# Mutating an antibody Fv against a DUF1508 protein

The target is a bacterial DUF1508 domain-containing protein.

Target sequence: MAKFVISRSTNAQYYFTFHGDNGERMLLSEMYVTKQSAINGAGAAKAASPYDKNYSRLTASNNQPYFLLKAENGQVLGVSETYSSTYARDTAIDTMKRTAPSASIVDNT

Starting Fv, with each chain numbered sequentially: VH: EVQLVESGGVVVQPGGSLRLSCAASGFTYLILYSSWVRQAPGKGLEWVSLIRFLGGTTYYADSVKGRFTISRDNSKNSLYLQMSSLRAEDTALYYCASETLSSSDYGDPPDVVWGKGTTVTVSS VL: DIQMTQSPSSLSASVGDRVTITCQASQVIDTALNWYQQKPGKAPKLLIYDASKLQTGVPSRFSGSGSGTDFTFTISSLQPEDIATYYCQQVYSYPYTFGPGTKVDIK

This is the structural model for those sequences.
Amino acid sequence: MAKFVISRSTNAQYYFTFHGDNGERMLLSEMYVTKQSAINGAGAAKAASPYDKNYSRLTASNNQPYFLLKAENGQVLGVSETYSSTYARDTAIDTMKRTAPSASIVDNT
Amino acid sequence: EVQLVESGGVVVQPGGSLRLSCAASGFTYLILYSSWVRQAPGKGLEWVSLIRFLGGTTYYADSVKGRFTISRDNSKNSLYLQMSSLRAEDTALYYCASETLSSSDYGDPPDVVWGKGTTVTVSS
Amino acid sequence: DIQMTQSPSSLSASVGDRVTITCQASQVIDTALNWYQQKPGKAPKLLIYDASKLQTGVPSRFSGSGSGTDFTFTISSLQPEDIATYYCQQVYSYPYTFGPGTKVDIK
Repeated sequence: MAKFVISRSTNAQYYFTFHGDNGERMLLSEMYVTKQSAINGAGAAKAASPYDKNYSRLTASNNQPYFLLKAENGQVLGVSETYSSTYARDTAIDTMKRTAPSASIVDNT
Repeated sequence: EVQLVESGGVVVQPGGSLRLSCAASGFTYLILYSSWVRQAPGKGLEWVSLIRFLGGTTYYADSVKGRFTISRDNSKNSLYLQMSSLRAEDTALYYCASETLSSSDYGDPPDVVWGKGTTVTVSS
Repeated sequence: DIQMTQSPSSLSASVGDRVTITCQASQVIDTALNWYQQKPGKAPKLLIYDASKLQTGVPSRFSGSGSGTDFTFTISSLQPEDIATYYCQQVYSYPYTFGPGTKVDIK
């Protein structure tokens, strides 16, 4: 099942990740000081996720594609892992647009 | 396996400037934070600076604030520490460290990876 | 800034002994405390985070406890490879601060 997962870092802060139906991690958030802020951030990512305009398609220094998900106000909500091709990255974006809007938010802290 | 390699440590005169680099190799995993931690000869550990991967927010120890700048070049997968107005008390082994997500499984805790350090000596 | 103290500054113990190190923060830090091991000539290694959580791959003889201002690190049965300096670090607020370290030797 696709889900947003709230987790705690080793420096006592919070972050979320988005996982597709097969458990693959597709998005890593920023760090948040409180759990509620991380939950709110996951909600914002969920709300932004259906809309292609909120995805920025980029290339890392090793020539591998990746993407950012942004809120409507342009704030970066999360970053993807790098992919082997633009096809793989764009497929991951399409999967996220389809599955993230209805995904649950799970507290793994 | 993620590895971090620091470079740029040399002998420099008081008041001088120096840029340290930390290159990450061999990974596609995401980084939560990157940090510099230093250790003066025969002394304990001192946290120096941290940068968040997203947003680029930076933090500094009081002893280096205004003199050191941490930055990250995502195009080179590299972390930097720009040091200026160097003092004798800045003499130390400088480690970089990063907290990474090493597995796609959300059940695994984050890893903290350390480099082996690069030595900065501030001496006349 | 949050000051960290450690006790003792050094100790010697026999293989198999229980070793206890304490760490105290100058103000409440909840459970935002890490323990690191640094062997001579090596980079530090995170052993315990969030006061009591064992990092992956760390032997179960290491443990941590405490919250608020008083924290304890324990090696239940000291092994020769545990010769190191151990540091606590608060990660509650910037600037993060380390304790002064505790050197552990074998008799």

Nothing here is measured: the structures are predicted, and each outcome rests on a computed score for the modelled interface.

## Trial 1: heavy-chain R52L

Heavy-chain R52, in CDR-H2, forms a salt bridge with target E30. With leucine in its place, the design ranks better than the start. L52 packs against target M31, and light-chain Y96 gains a hydrogen bond to the backbone of target N11. A salt bridge must repay the cost of stripping water from its charges, so nonpolar contact with methionine may be the better bargain here. This design becomes the running best.

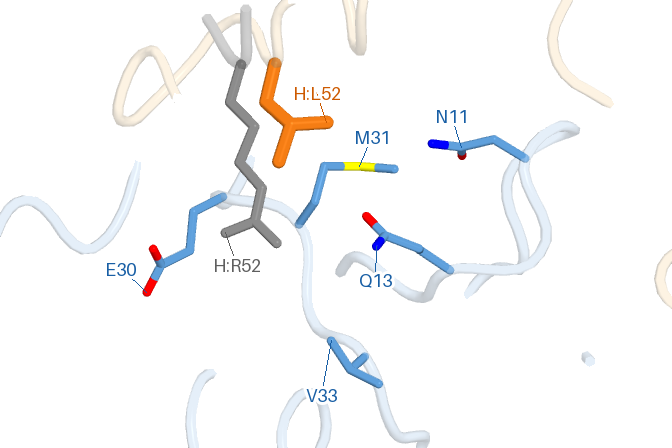
Heavy-chain R52L, with the old side chain in gray, the new one in orange, and target residues including E30 and M31 in blue. Here and below, any dashes link polar atoms that lie close in one sampled model; the discussion ignores those that don't recur across predictions.

## Trial 2: light-chain V91Q

Glutamine replaces light-chain V91, a CDR-L3 residue that rests against target N11. The mutant scores far below the running best and is dropped. It cannot be placed reliably on the target, so contacts offer no explanation, though a longer, polar side chain may fit poorly where the compact valine sits.

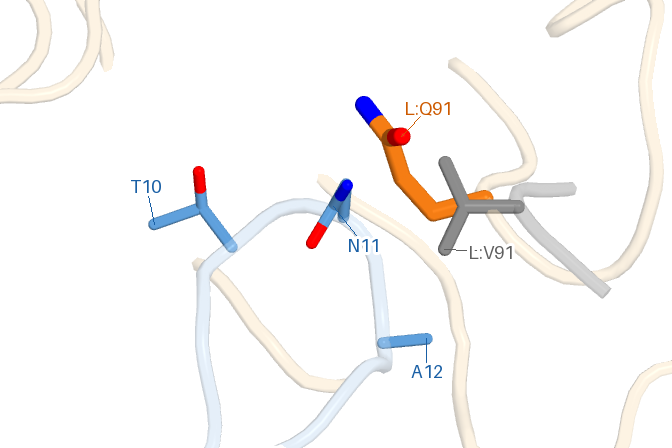
Light-chain V91Q beside target T10, N11 and A12.

## Trial 3: heavy-chain Y33R

In CDR-H1, heavy-chain Y33 hydrogen-bonds to target T10 and lies against target N11. Changing it to arginine makes predicted affinity far lower, and the binding arrangement becomes uncertain. A flexible, charged side chain is probably a poor substitute for the ring beside this neutral target loop. Tyrosine stays.

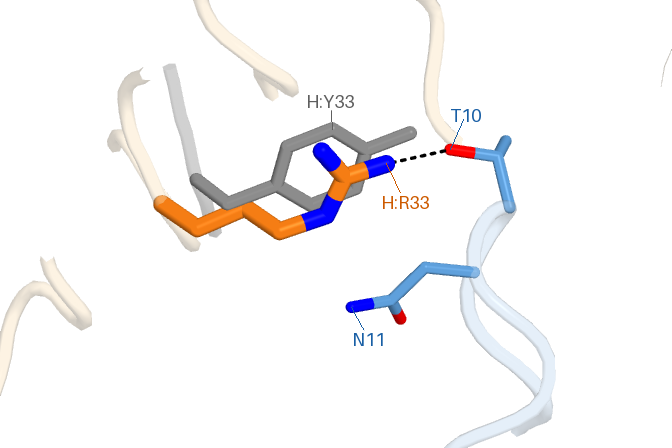
Heavy-chain Y33R with target T10 and N11.

## Trial 4: heavy-chain Y33F

Phenylalanine keeps the ring of heavy-chain Y33 but removes the hydroxyl that bonds to target T10. This design ranks worse than the running best and is set aside. F33 still touches target N11, but the hydrogen bond is gone. Because the side chains differ only in the hydroxyl, the comparison suggests that this bond contributes.

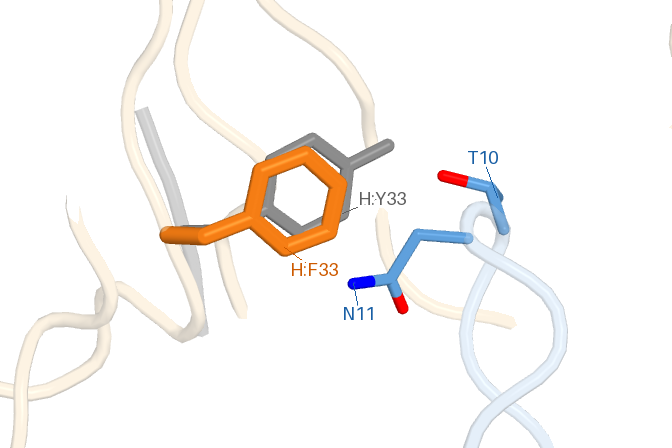
Heavy-chain Y33F next to target T10 and N11.

## Trial 5: light-chain A32H

Light-chain A32, in CDR-L1, only grazes target A12. The histidine variant is inferior to the running best by the score, so alanine remains. H32 packs against target A12 and hydrogen-bonds to target R8. Elsewhere, however, heavy-chain L101 loses its backbone hydrogen bond to target R25, and heavy-chain V112 loses contact with target T10. The larger residue may shift the Fv enough to cost more in CDR-H3 than it gains locally.

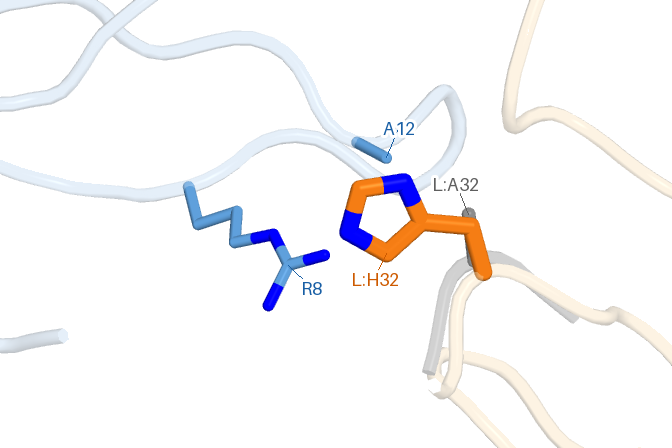
Light-chain A32H with target R8 and A12.

## Trial 6: heavy-chain L32W

Heavy-chain L32, in CDR-H1, sits against a hydrophobic patch formed by target Y15, L28 and M31. With tryptophan here, the design ranks far lower than the running best and yields no dependable model of the complex. Both residues are hydrophobic, so size is the likely problem: the indole may overfill the available space. Leucine is retained.

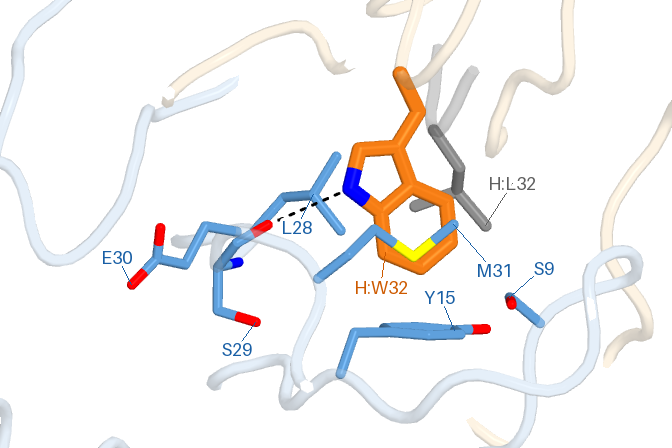
Heavy-chain L32W among target residues including Y15, L28 and M31.

## Trial 7: heavy-chain Y33L

Leucine replaces heavy-chain Y33, removing both ring and hydroxyl from beside target T10 and N11. Predicted affinity is lower than for the running best, which stands. L33 keeps the packing against target N11, and light-chain D50 gains packing against target R8, but the bond to target T10 disappears. As with phenylalanine, nonpolar contact alone seems unable to replace tyrosine.

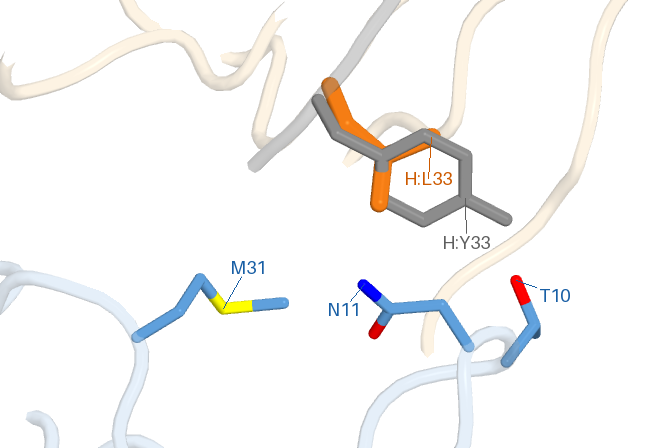
Heavy-chain Y33L with target T10, N11 and M31.

## Trial 8: light-chain N34S

Light-chain N34, in CDR-L1, hydrogen-bonds to the backbone of target T10. Shortening it to serine gives a design that ranks far worse and is not kept. Its position on the target is too uncertain to read contacts from. Serine can also form hydrogen bonds, but it may be too short to reach the same backbone group.

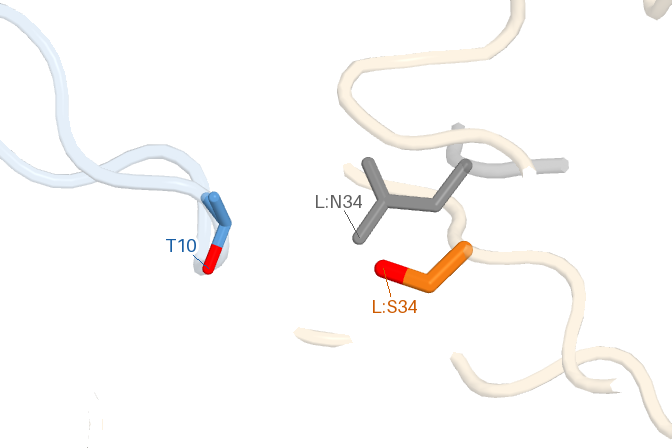
Light-chain N34S beside target T10.

## Trial 9: heavy-chain Y29Q

Heavy-chain Y29, in CDR-H1, has no consistent contact with the target in the running best. Mutating it to glutamine leaves the ranking about the same. Q29 finds no regular partner either, which probably explains the indifference. The running best keeps tyrosine.

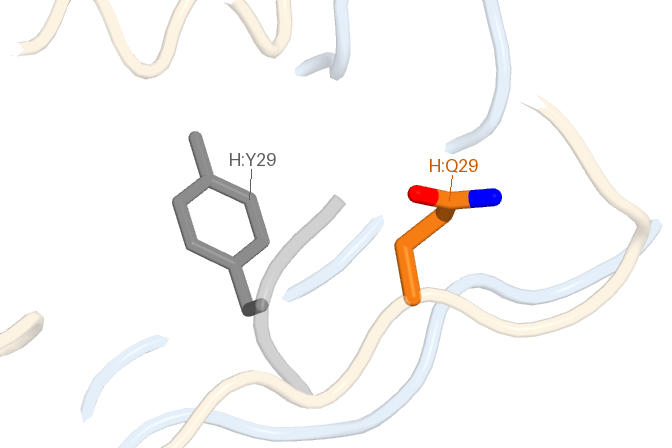
Heavy-chain Y29Q, with the old binder laid onto the new pose and no target residue near enough to draw.

## Trial 10: heavy-chain L101P

Heavy-chain L101, in CDR-H3, packs against target Y15, R25 and L28, and its backbone hydrogen-bonds to that arginine. With proline here, predicted affinity is higher. P101 gives up packing against target R25 but keeps the hydrogen bond and the other contacts. Heavy-chain Y29 now touches target T82, while light-chain Y96 loses its bond to the backbone of target N11. Proline restricts backbone rotation and may hold CDR-H3 in a suitable shape, although the contacts alone do not explain the gain. L101P joins R52L in the running best.

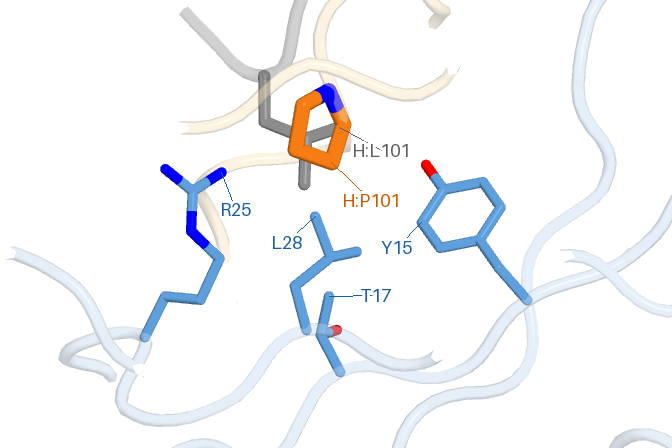
Heavy-chain L101P with target Y15, T17, R25 and L28.

## Trial 11: light-chain D50Y

Light-chain D50, in CDR-L2, lies against target R8 and forms a salt bridge with it. The tyrosine mutant scores far below the running best and is discarded.

Y50 packs against target R8 and S9 and hydrogen-bonds to their backbones. Heavy-chain L54 gains contact with target G78, the backbone of heavy-chain D105 bonds to target N108, and light-chain Y96 regains its bond to the backbone of target N11. Yet the salt bridge is gone, and both heavy-chain V112 and light-chain L46 lose contact with target T10. The charge pair and the fit around that threonine appear to outweigh all the additions.

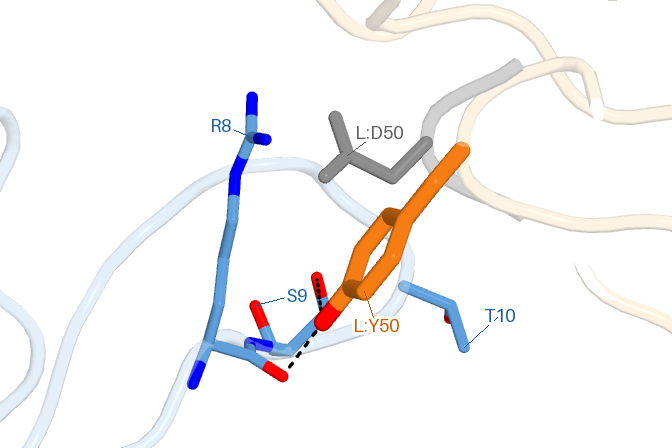
Light-chain D50Y alongside target R8, S9 and T10.

## Trial 12: heavy-chain G55S

Heavy-chain G55, in CDR-H2, makes no persistent contact with the target. The serine variant is superior to the running best by the score. S55 hydrogen-bonds to target E30 through both its backbone and its side chain. A small hydroxyl donor plausibly suits this carboxylate, which lost its salt bridge with heavy-chain R52L. G55S is carried forward.

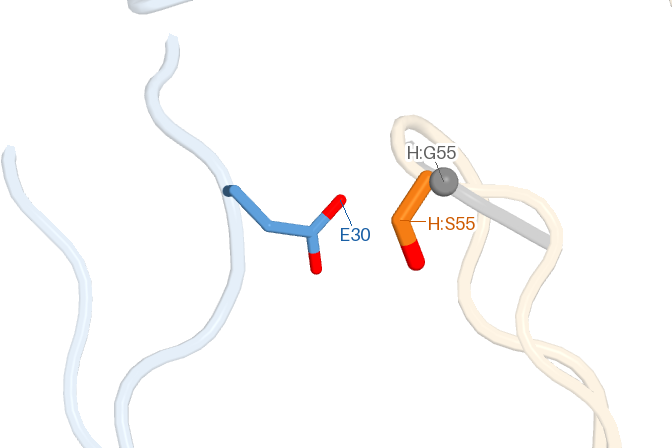
Heavy-chain G55S next to target E30.

## Trial 13: heavy-chain S103A

Alanine replaces heavy-chain S103, a CDR-H3 residue that only brushes target H19, G23 and R25. Predicted affinity is essentially unchanged. A103 makes the same glancing contacts, suggesting that the hydroxyl does little here. Serine stays in the running best.

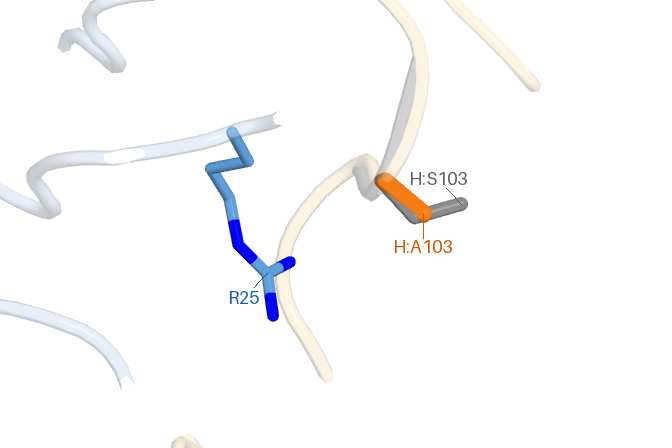
Heavy-chain S103A near target R25.

## Trial 14: light-chain Y94K

Light-chain Y94, in CDR-L3, has marginal contact with target N11 and Q13. With lysine, the design ranks lower than the running best and is not adopted. K94 merely skims target Q13. Such faint contacts do not explain the decline; the ring may instead help support the antibody's own loops.

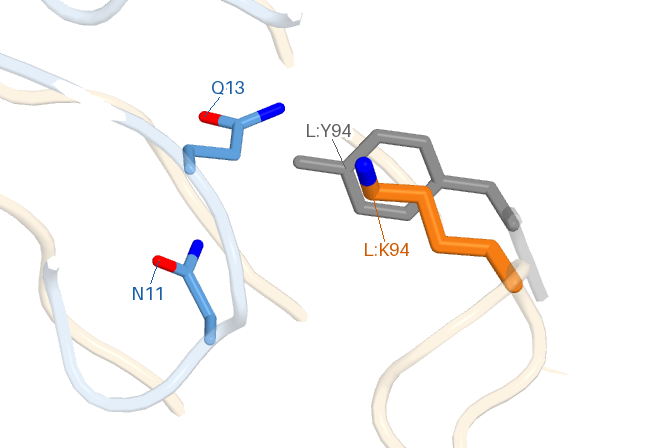
Light-chain Y94K with target N11 and Q13.

## Trial 15: heavy-chain Y33P

Proline replaces heavy-chain Y33, which still bonds to target T10 and packs against target N11. The mutant ranks far worse, with no trustworthy placement on the target, and the running best is unchanged. Proline lacks both the aromatic ring and the hydroxyl, and it may also distort CDR-H1. Its benefit at heavy-chain position 101 does not transfer here.

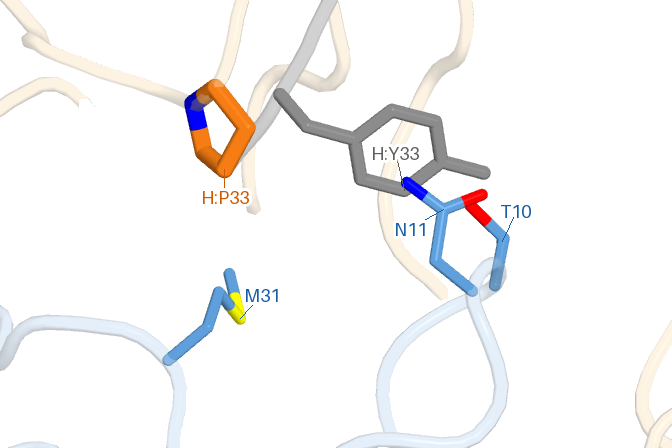
Heavy-chain Y33P beside target T10, N11 and M31.

## The design with heavy-chain R52L, G55S and L101P

The best design overall carries these three mutations. It ranks far better than the start, and its interface is predicted with confidence.

Final sequence: VH: EVQLVESGGVVVQPGGSLRLSCAASGFTYLILYSSWVRQAPGKGLEWVSLILFLSGTTYYADSVKGRFTISRDNSKNSLYLQMSSLRAEDTALYYCASETPSSSDYGDPPDVVWGKGTTVTVSS VL: DIQMTQSPSSLSASVGDRVTITCQASQVIDTALNWYQQKPGKAPKLLIYDASKLQTGVPSRFSGSGSGTDFTFTISSLQPEDIATYYCQQVYSYPYTFGPGTKVDIK

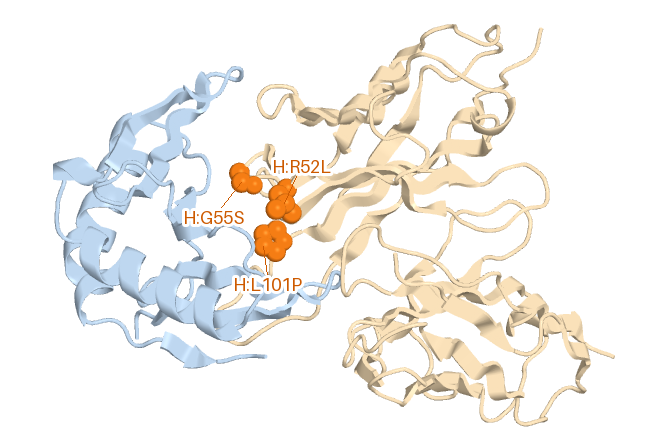
The whole final complex, with the target in pale blue, the binder in pale orange, and side chains that differ from the start as orange spheres.

## What this target wants from a binder

The predictions favor a close fit around the target's T10–N11 loop. Heavy-chain Y33 and E99 and light-chain N34 and Y96 supply hydrogen bonds, while heavy-chain P110 and V112 and light-chain L46, Y49 and V91 supply packing. Among these, the trials test only heavy-chain position 33, which prefers tyrosine with its hydroxyl, and light-chain positions 34 and 91, which prefer asparagine to serine and valine to glutamine. Nearby, target R8 appears to want an acidic partner at light-chain position 50.

At the patch formed by target Y15, L28 and M31, the models favor nonpolar side chains of moderate size: leucine at heavy-chain positions 32 and 52, and proline at 101. Heavy-chain L30 and L54 extend the packing, though neither is varied. Target E30 is well served by a small hydrogen-bond donor at heavy-chain position 55.

The predictions argue against added bulk at position 32 of either chain, against lysine in place of light-chain Y94, and against new contacts that come at the expense of the fit around target T10.